The target was a LysR substrate-binding domain-containing protein from Streptomyces.

Target sequence: MGGLLAMLESREIQLALLWDYHWRRVDDPCLTVTHLIDDPTVLIVARDHRLAGRESVDITELTDENWITRADEHPVADVLARTCQAAGFRPTVSFHAHDYQEAQAMVSIGLGIALAPRPALTNLLSGIEAVSLRPSAPTRRILLARLTERRPTPAESAAEELFREVSRDIEKGYER

Starting nanobody, numbered sequentially like the target rather than by an antibody scheme: EVQLVESGGGLVQAGGSLRLSCVASGITLSPLGTAWYRQPPGNERDWVATIIVVFPSYADSVKGRFTVSRDNAKNTLYLQMNSLEPEDTATYYCWDFLSDIWGQGTLVTVSS

The predicted pose of the binder on its target:
Amino acid sequence: MGGLLAMLESREIQLALLWDYHWRRVDDPCLTVTHLIDDPTVLIVARDHRLAGRESVDITELTDENWITRADEHPVADVLARTCQAAGFRPTVSFHAHDYQEAQAMVSIGLGIALAPRPALTNLLSGIEAVSLRPSAPTRRILLARLTERRPTPAESAAEELFREVSRDIEKGYER
Amino acid sequence: EVQLVESGGGLVQAGGSLRLSCVASGITLSPLGTAWYRQPPGNERDWVATIIVVFPSYADSVKGRFTVSRDNAKNTLYLQMNSLEPEDTATYYCWDFLSDIWGQGTLVTVSS
């Protein structure tokens, strides 16, 4: 099952913000979920890497690469392992980074390539580039959940609509 | 560079007040959710308060005493802490849930 991001709980509102990936979908009949945002993962490479400048890269082109990932308990390490496993190979992890800034620095000096979420990349370091993954990037879904048996209150319905509006605005920012 | 930087911590006597700030740079704080957590000495990190769009929520231990707010123009999350108790002593962290980025923390010490 996916993870809990936040609870919004008051006398009139009982909503949760959740996330999942395709290999661990939120699938609980007690919950009614609404999809808010697709949060795709991108590849970061050194600007002089053979894949720099590509619009997209097939994951199978990465079998011989050295990878930089976050610590083993961080969800991005699982994303990398799952993505490569689905493509038929295991990634060679050469380094672990403590945060995405450190990962970018390691990539910029040629120690390897890394996965990063698009929001973490709004200010790329000089010397690295982001490249899209195909056939599709590993994508975290951001979901709004309520209890199925609970009839939504007017406040909950209004909150849901506001979340959808905000989510559309966030996704428009991704396109820039 | 993407980071969250907390400030405003310090030493305060019980019953006092502090206002913490968390300034985001390199990202815009997520309107879908940002939060304050705290880690008391020798303990696990505990949730304190969340603001989602315009809706705040609080841990029971801080309701009525703490207020979370956000200034979108300054890209800053705030935590107003009133009626501080020694049990509020902790390092306070801000967190942006879309980017999954934590700040480095600011220490609050409440003396009896």

Nothing was measured experimentally; all structures and binding effects are computational predictions.

## Candidate 1

Binder Ser99, a CDR3 residue resting against target Pro119, was changed to Phe. The candidate was inferior by the score, and the starting design remained the incumbent. The ring reached target Ala120 too, but neighboring binder Leu98 lost target Ile142, suggesting that the bulk displaced the loop.

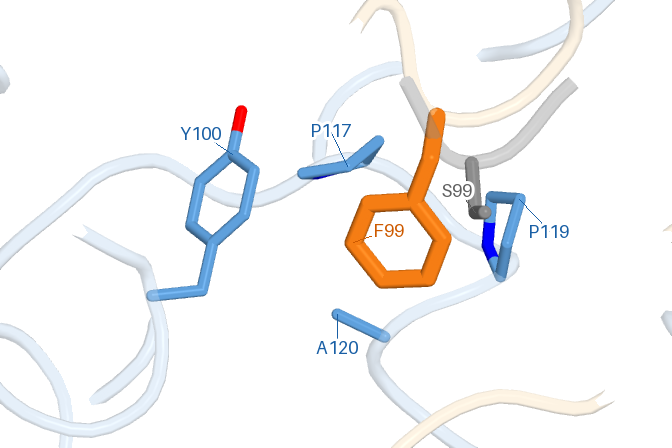
Ser99 to Phe near target Pro119 and Ala120, with the old side chain gray, the new one orange and target residues blue. Here and below, any dashes link polar atoms that lie close in one sampled model; the text counts only contacts that most of the models share.

## Candidate 2

In CDR1, binder Leu32 to Asp replaced a side chain packed against target Ile37, Val166 and Ile170. This was predicted to destabilize the complex greatly, and no reliable pose emerged. Burying a carboxylate among these hydrocarbons probably cost hydration without offering a polar partner.

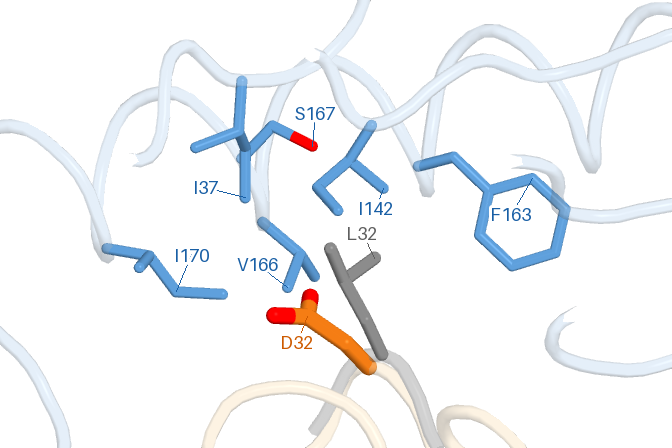
Leu32 to Asp, overlaid on the incumbent's pose, near target Ile37, Val166 and Ile170.

## Candidate 3

Binder Gly26, whose CDR1 backbone hydrogen-bonded to target Thr122, became Val. Superior by the score, this candidate became the incumbent. The backbone bond moved to target Asn123, and binder Leu98 gained target Ile37. Valine may have helped by restricting a flexible loop.

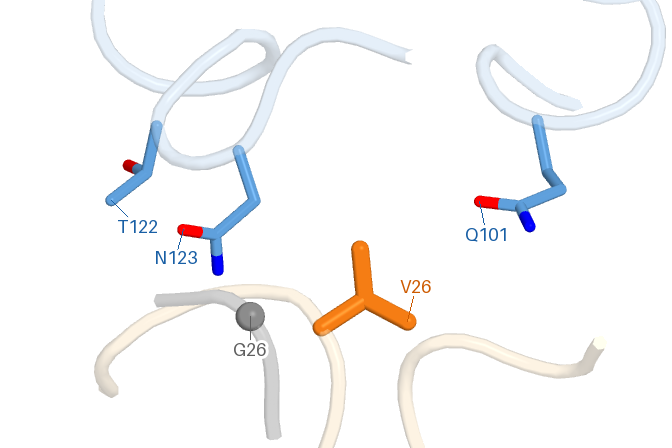
Gly26 to Val near target Thr122 and Asn123.

## Candidate 4

Binder Thr50 to Ile (CDR2) was paired with Leu98 to Gly (CDR3). Thr50 had grazed target Ala6, while Leu98 had packed against target Ile37, Pro119, Ile142 and Ile170 and formed a backbone hydrogen bond to target Arg140. The pair was far inferior by the score and could not be placed confidently. Removing the well-packed leucine was the likelier cause, though neither substitution was tested alone.

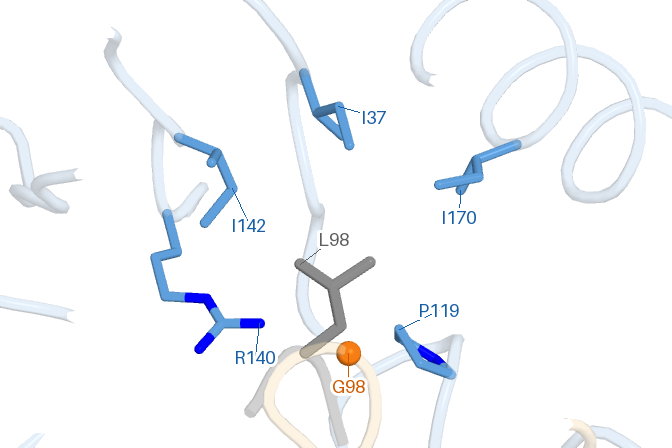
Leu98 to Gly, overlaid on the incumbent's pose, near target Ile37, Pro119, Ile142 and Ile170.

## Candidate 5

Binder Ile52 in CDR2, which touched target Ala6, Leu17 and Phe163, was changed to Asn. Predicted stability was essentially unchanged, and the incumbent was kept. Asn52 retained only Phe163, but binder Val54 gained target Ala159 and Phe163, perhaps compensating.

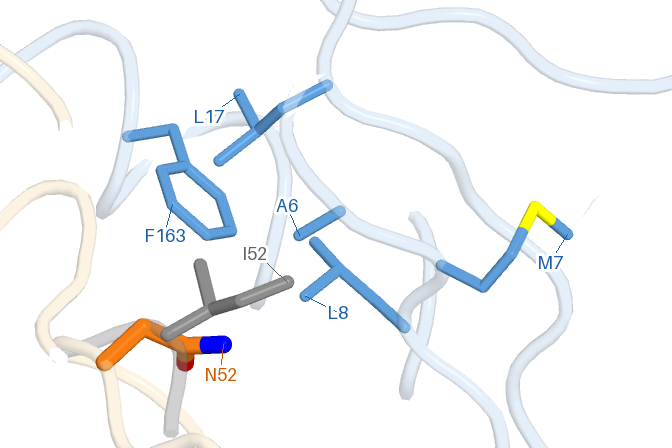
Ile52 to Asn near target Ala6, Leu17 and Phe163.

## Candidate 6

The binder received Ser30 to Val, Trp95 to Leu, Phe97 to Leu and Leu98 to Phe. Ser30 and Trp95 had brushed target Ile170 and Leu5, respectively; Phe97 had packed against target Leu5 and Leu17, and Leu98 around target Ile142. A large destabilization was predicted, with no dependable pose. All the replacements were hydrophobic, so shape probably mattered, but no single substitution could be blamed.

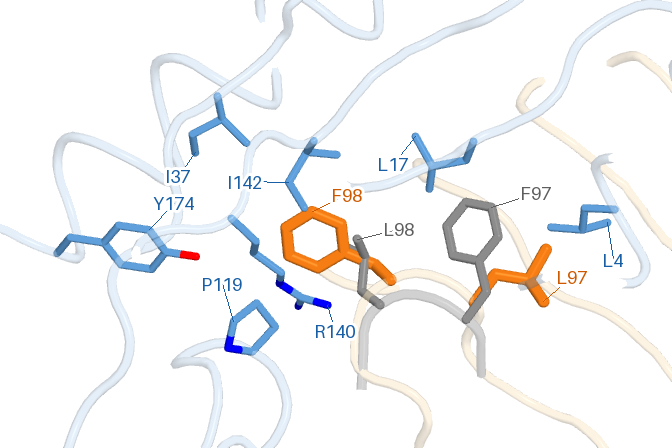
Leu98 to Phe and Phe97 to Leu near target Leu17, Ile37 and Ile142.

## Candidate 7

Binder Ser57 to Asn (CDR2) accompanied Ser99 to Thr. Ser57 had hydrogen-bonded to the backbone of target Met7, and Ser99 now touched target Pro119 and Ala120. By the score, the candidate was far inferior. Asn57 kept the bond, Thr99 lost Ala120, and binder Val53 and Phe55 lost target Val166 and Phe163, respectively. Looser CDR2 packing may have contributed, although these modest changes hardly explained so large an effect.

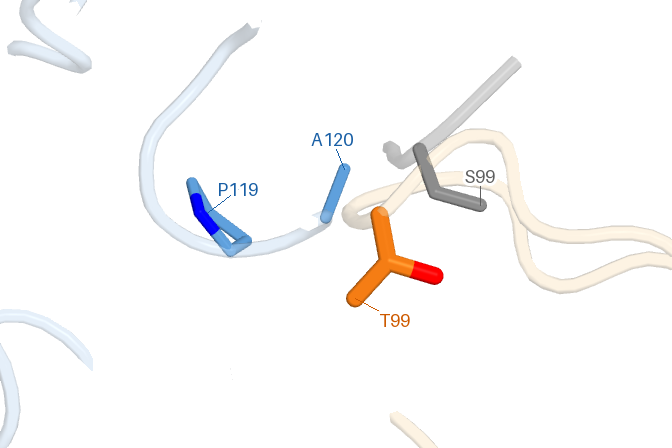
Ser99 to Thr near target Pro119 and Ala120.

## Candidate 8

Binder Ser30, in light contact with target Ile170 from CDR1, became Gly. The substitution was predicted to destabilize the complex. Gly30 made no persistent target contact; with so little packing lost, added loop flexibility was a plausible cause.

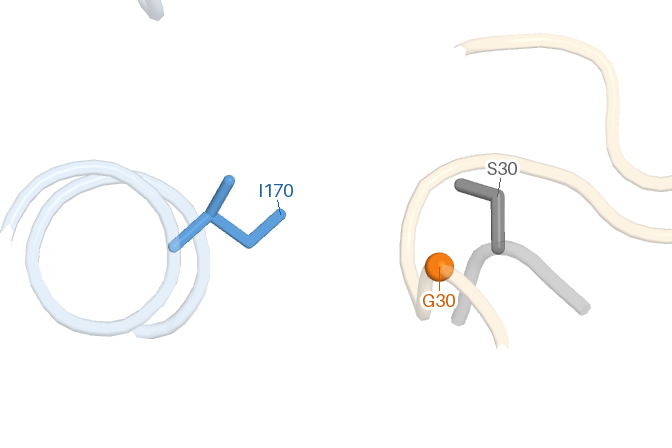
Ser30 to Gly near target Ile170.

## Candidate 9

This candidate combined binder Pro31 to Gly, Leu32 to Phe, Gly33 to Ala and Val53 to Gly. Pro31, Leu32 and Val53 had together covered the target helix bearing Phe163, Val166 and Ile170, while Gly33 had no regular contact. It was far inferior by the score. Phe32 contacted a broader surface and Ala33 grazed target Leu17, but Gly31 scarcely reached the helix and Gly53 left it. The glycines may have sacrificed more packing and rigidity than the ring supplied.

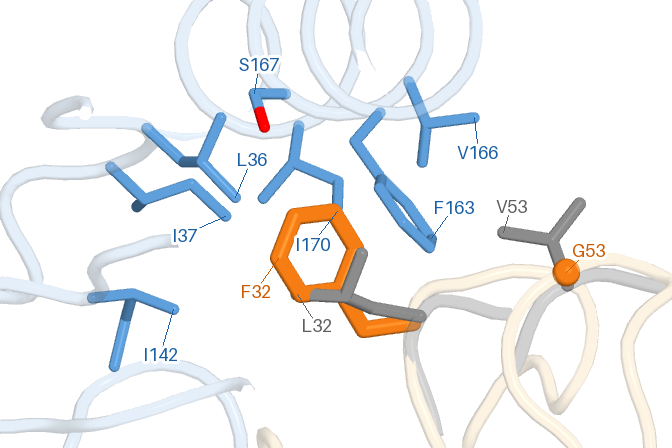
Leu32 to Phe and Val53 to Gly near target Ile37, Phe163, Val166 and Ile170.

## Candidate 10

The binder substitutions were Ile52 to Met, Phe55 to Tyr and Ser57 to Gln in CDR2, and Asp100 to Glu in CDR3. On the target, Ile52 had touched Ala6, Leu17 and Phe163, and Phe55 had touched Leu8, Ile13, Ala159 and Phe163. Ser57 had bonded to the target Met7 backbone, and Asp100 to target His74. The set was predicted to stabilize the complex and became the incumbent.

Met52 and Tyr55 both reached target Leu15, and Tyr55 hydrogen-bonded to target Glu156. Gln57 bonded to the backbone of target Gln14 and Leu15, while Glu100 formed a salt bridge with target Arg140. Binder framework residues Trp47 and Asp60 also joined the interface. Longer side chains apparently reached new partners, but the credit belonged to the group.

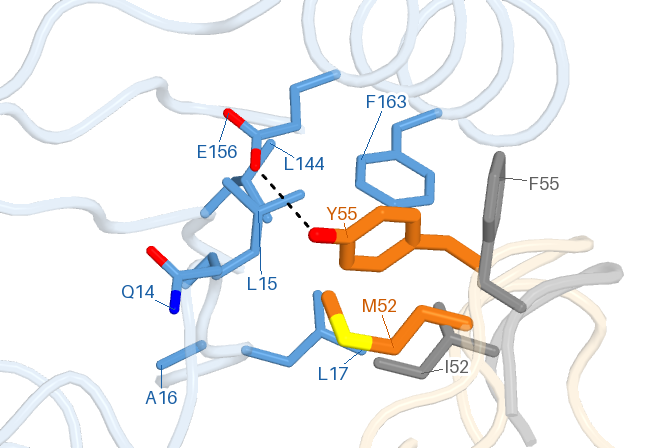
Phe55 to Tyr and Ile52 to Met near target Leu15, Leu17, Glu156 and Phe163.

## Candidate 11

Binder Phe97, now lying against target strand residues Leu17, Leu18, Trp19 and Ile142, was changed to Val. The result was inferior by the score. Val97 made a backbone hydrogen bond to target Arg140 but lost the ring's packing, probably because it was too short.

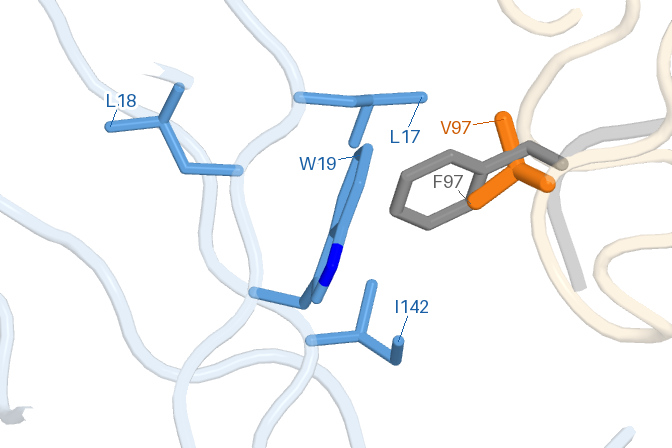
Phe97 to Val near target Leu17, Leu18, Trp19 and Ile142.

## Candidate 12

Binder Pro31 to Thr, Met52 to Ile, Ser99 to Thr and Glu100 to Asp were made together. The old residues had contacted, in order, target Val166 and Ile170; Leu15, Leu17 and Phe163; Pro119 and Ala120; and Arg140. The candidate was about level by the score, so the incumbent stayed. Thr31 barely reached its partners, Ile52 and Thr99 kept theirs, and Asp100 formed a salt bridge with target Arg70 instead. Either acid seemed acceptable here, although offsetting effects remained possible.

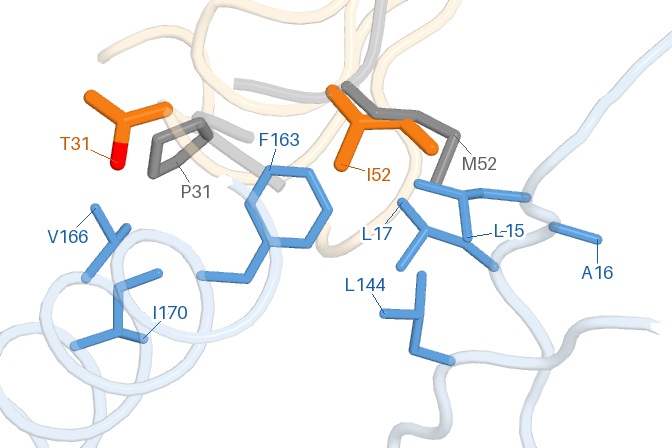
Met52 to Ile and Pro31 to Thr near target Leu15, Leu17, Val166 and Ile170.

## Candidate 13

Binder Phe97 to Ile again altered the residue covering target Leu17, Leu18, Trp19 and Ile142. This was predicted to destabilize the complex. Ile97 lost only Leu18 and added a backbone bond to target Arg140. As with valine, a branched side chain apparently fitted the strands less well than a broad, flat ring.

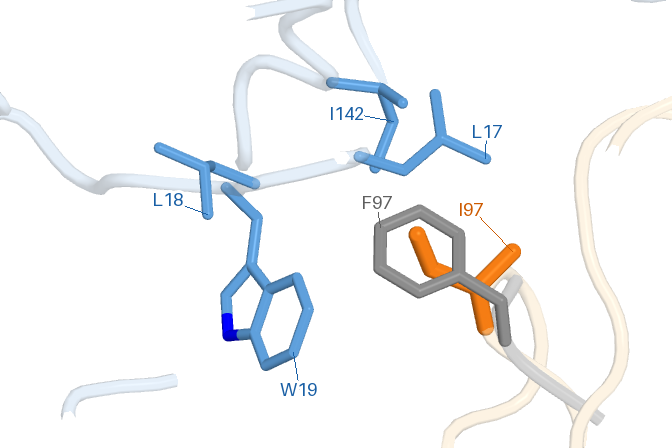
Phe97 to Ile near target Leu17, Leu18, Trp19 and Ile142.

## Candidate 14

Binder Pro31 to Leu and Leu32 to Tyr were combined with Phe97 to Asp and Leu98 to Val. The CDR1 pair had packed against target Val166 and Ile170, and the CDR3 pair against a surface including target Leu17, Trp19 and Ile142. The candidate proved far inferior by the score, and its pose was uncertain. A charge on the hydrophobic strands was a likely liability, though the other substitutions could have contributed.

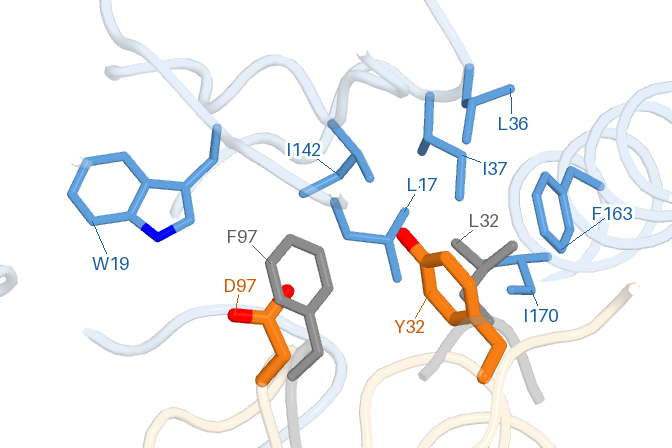
Leu32 to Tyr and Phe97 to Asp, overlaid on the incumbent's pose, near target Leu17, Trp19 and Ile170.

## Candidate 15

In CDR1, binder Ile27 to Tyr was paired with Gly33 to Ala. Ile27 had packed against target Ala120, and Gly33 had skimmed target Leu17. The pair was superior by the score and was carried forward. Tyr27 packed against target Thr122, which also gained a hydrogen bond from binder Gln3. Ala33 still only grazed Leu17, while binder Leu32 moved onto it from target Val166 and Ile170, and binder Tyr55 lost its bond to target Glu156. New packing or a stiffer loop may have helped; the two substitutions were not separated.

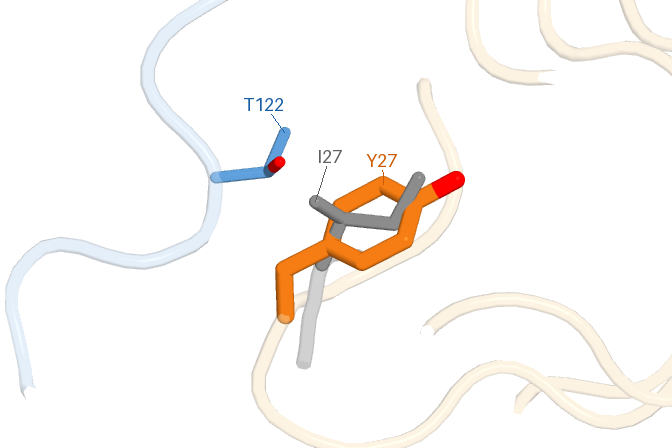
Ile27 to Tyr near target Thr122, with the earlier binder overlaid on the candidate's pose.

## Candidate 16

Binder Phe97 to Thr and Leu98 to Tyr replaced the ring on target Leu17, Leu18, Trp19 and Ile142 and the leucine on target Pro119, Ile142 and Ile170. Destabilization was predicted, and the incumbent stood. Tyr98 kept the leucine's partners and added hydrogen bonds to target Asp39 and Tyr174, but Thr97 held only Leu17, and binder Gln3 and Tyr27 lost target Thr122. The new bonds probably could not offset the lost packing.

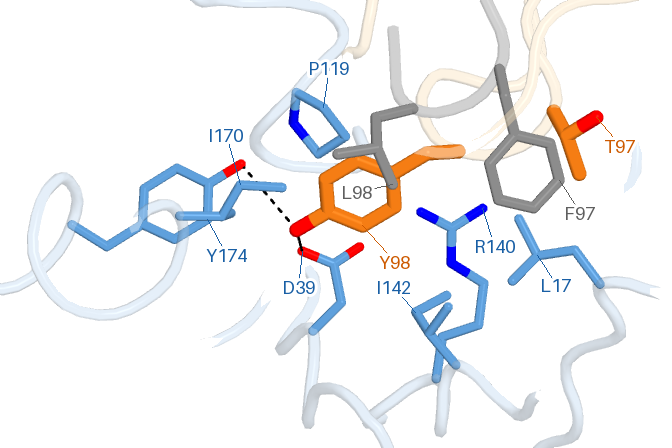
Leu98 to Tyr and Phe97 to Thr near target Leu17, Asp39, Ile142 and Tyr174.

## Candidate 17

Binder Met52 to Ile, Tyr55 to Phe, Gln57 to Ser and Glu100 to Asp restored the starting residues at these positions. Met52 and Tyr55 had packed against target Leu15 and Phe163, Gln57 had bonded to the target Gln14 and Leu15 backbone, and Glu100 had paired with target Arg70 and Arg140. The reversion was predicted to destabilize the complex greatly.

The pose shifted: CDR2 left target Leu15, Ser57 returned to target Met7, binder Trp47 lost its packing, and Asp100 kept Arg70 but not Arg140. Because Ile52 and Asp100 had been tolerated in candidate 12, positions 55 and 57 were the likelier causes.

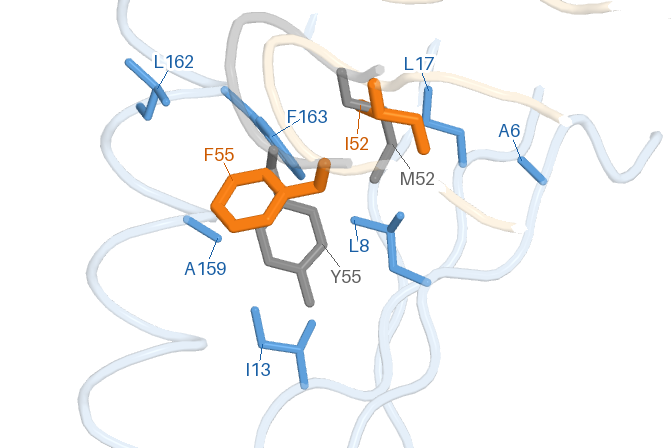
Tyr55 to Phe and Met52 to Ile near target Leu8, Ile13, Leu17 and Phe163.

## Final design and target preferences

Candidate 15 was the best overall, far superior to the starting design by the score and with a confidently predicted interface. It carried Gly26 to Val, Ile27 to Tyr, Gly33 to Ala, Ile52 to Met, Phe55 to Tyr, Ser57 to Gln and Asp100 to Glu.

Final sequence: EVQLVESGGGLVQAGGSLRLSCVASVYTLSPLATAWYRQPPGNERDWVATIMVVYPQYADSVKGRFTVSRDNAKNTLYLQMNSLEPEDTATYYCWDFLSEIWGQGTLVTVSS

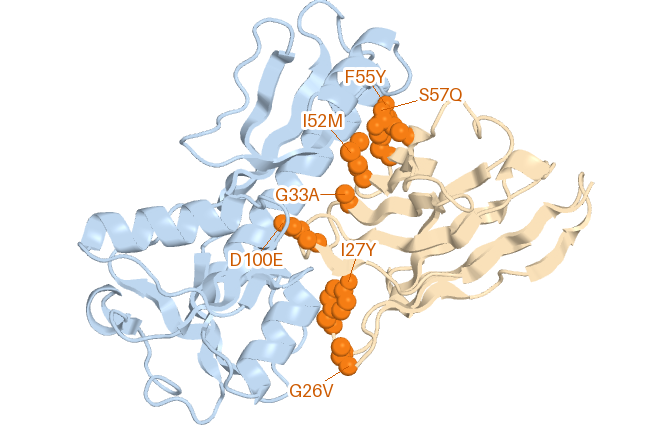
The final complex, with the target pale blue, the binder pale orange and side chains differing from the start as orange spheres.

The predictions favored a hydrophobic center: an aromatic ring at binder position 97 against target Leu17, Leu18, Trp19 and Ile142, and a nonpolar side chain such as leucine at 32. Binder Leu98 against target Ile142, and binder Pro31 and Val53 against the target Val166 helix, also appeared worth keeping, although they were changed only in combinations.

Around this center, they favored binder Tyr55 with Gln57 along the target's Ile13 to Leu15 loop, an acid at binder position 100 near target Arg70 and Arg140, and binder Val26 plus the Tyr27 and Ala33 pair in CDR1. Binder position 52 was comparatively tolerant. The predictions argued against charge at binder position 32, smaller branched residues at 97, a bulky ring at 99, and glycine in place of Ser30 or the well-packed residues.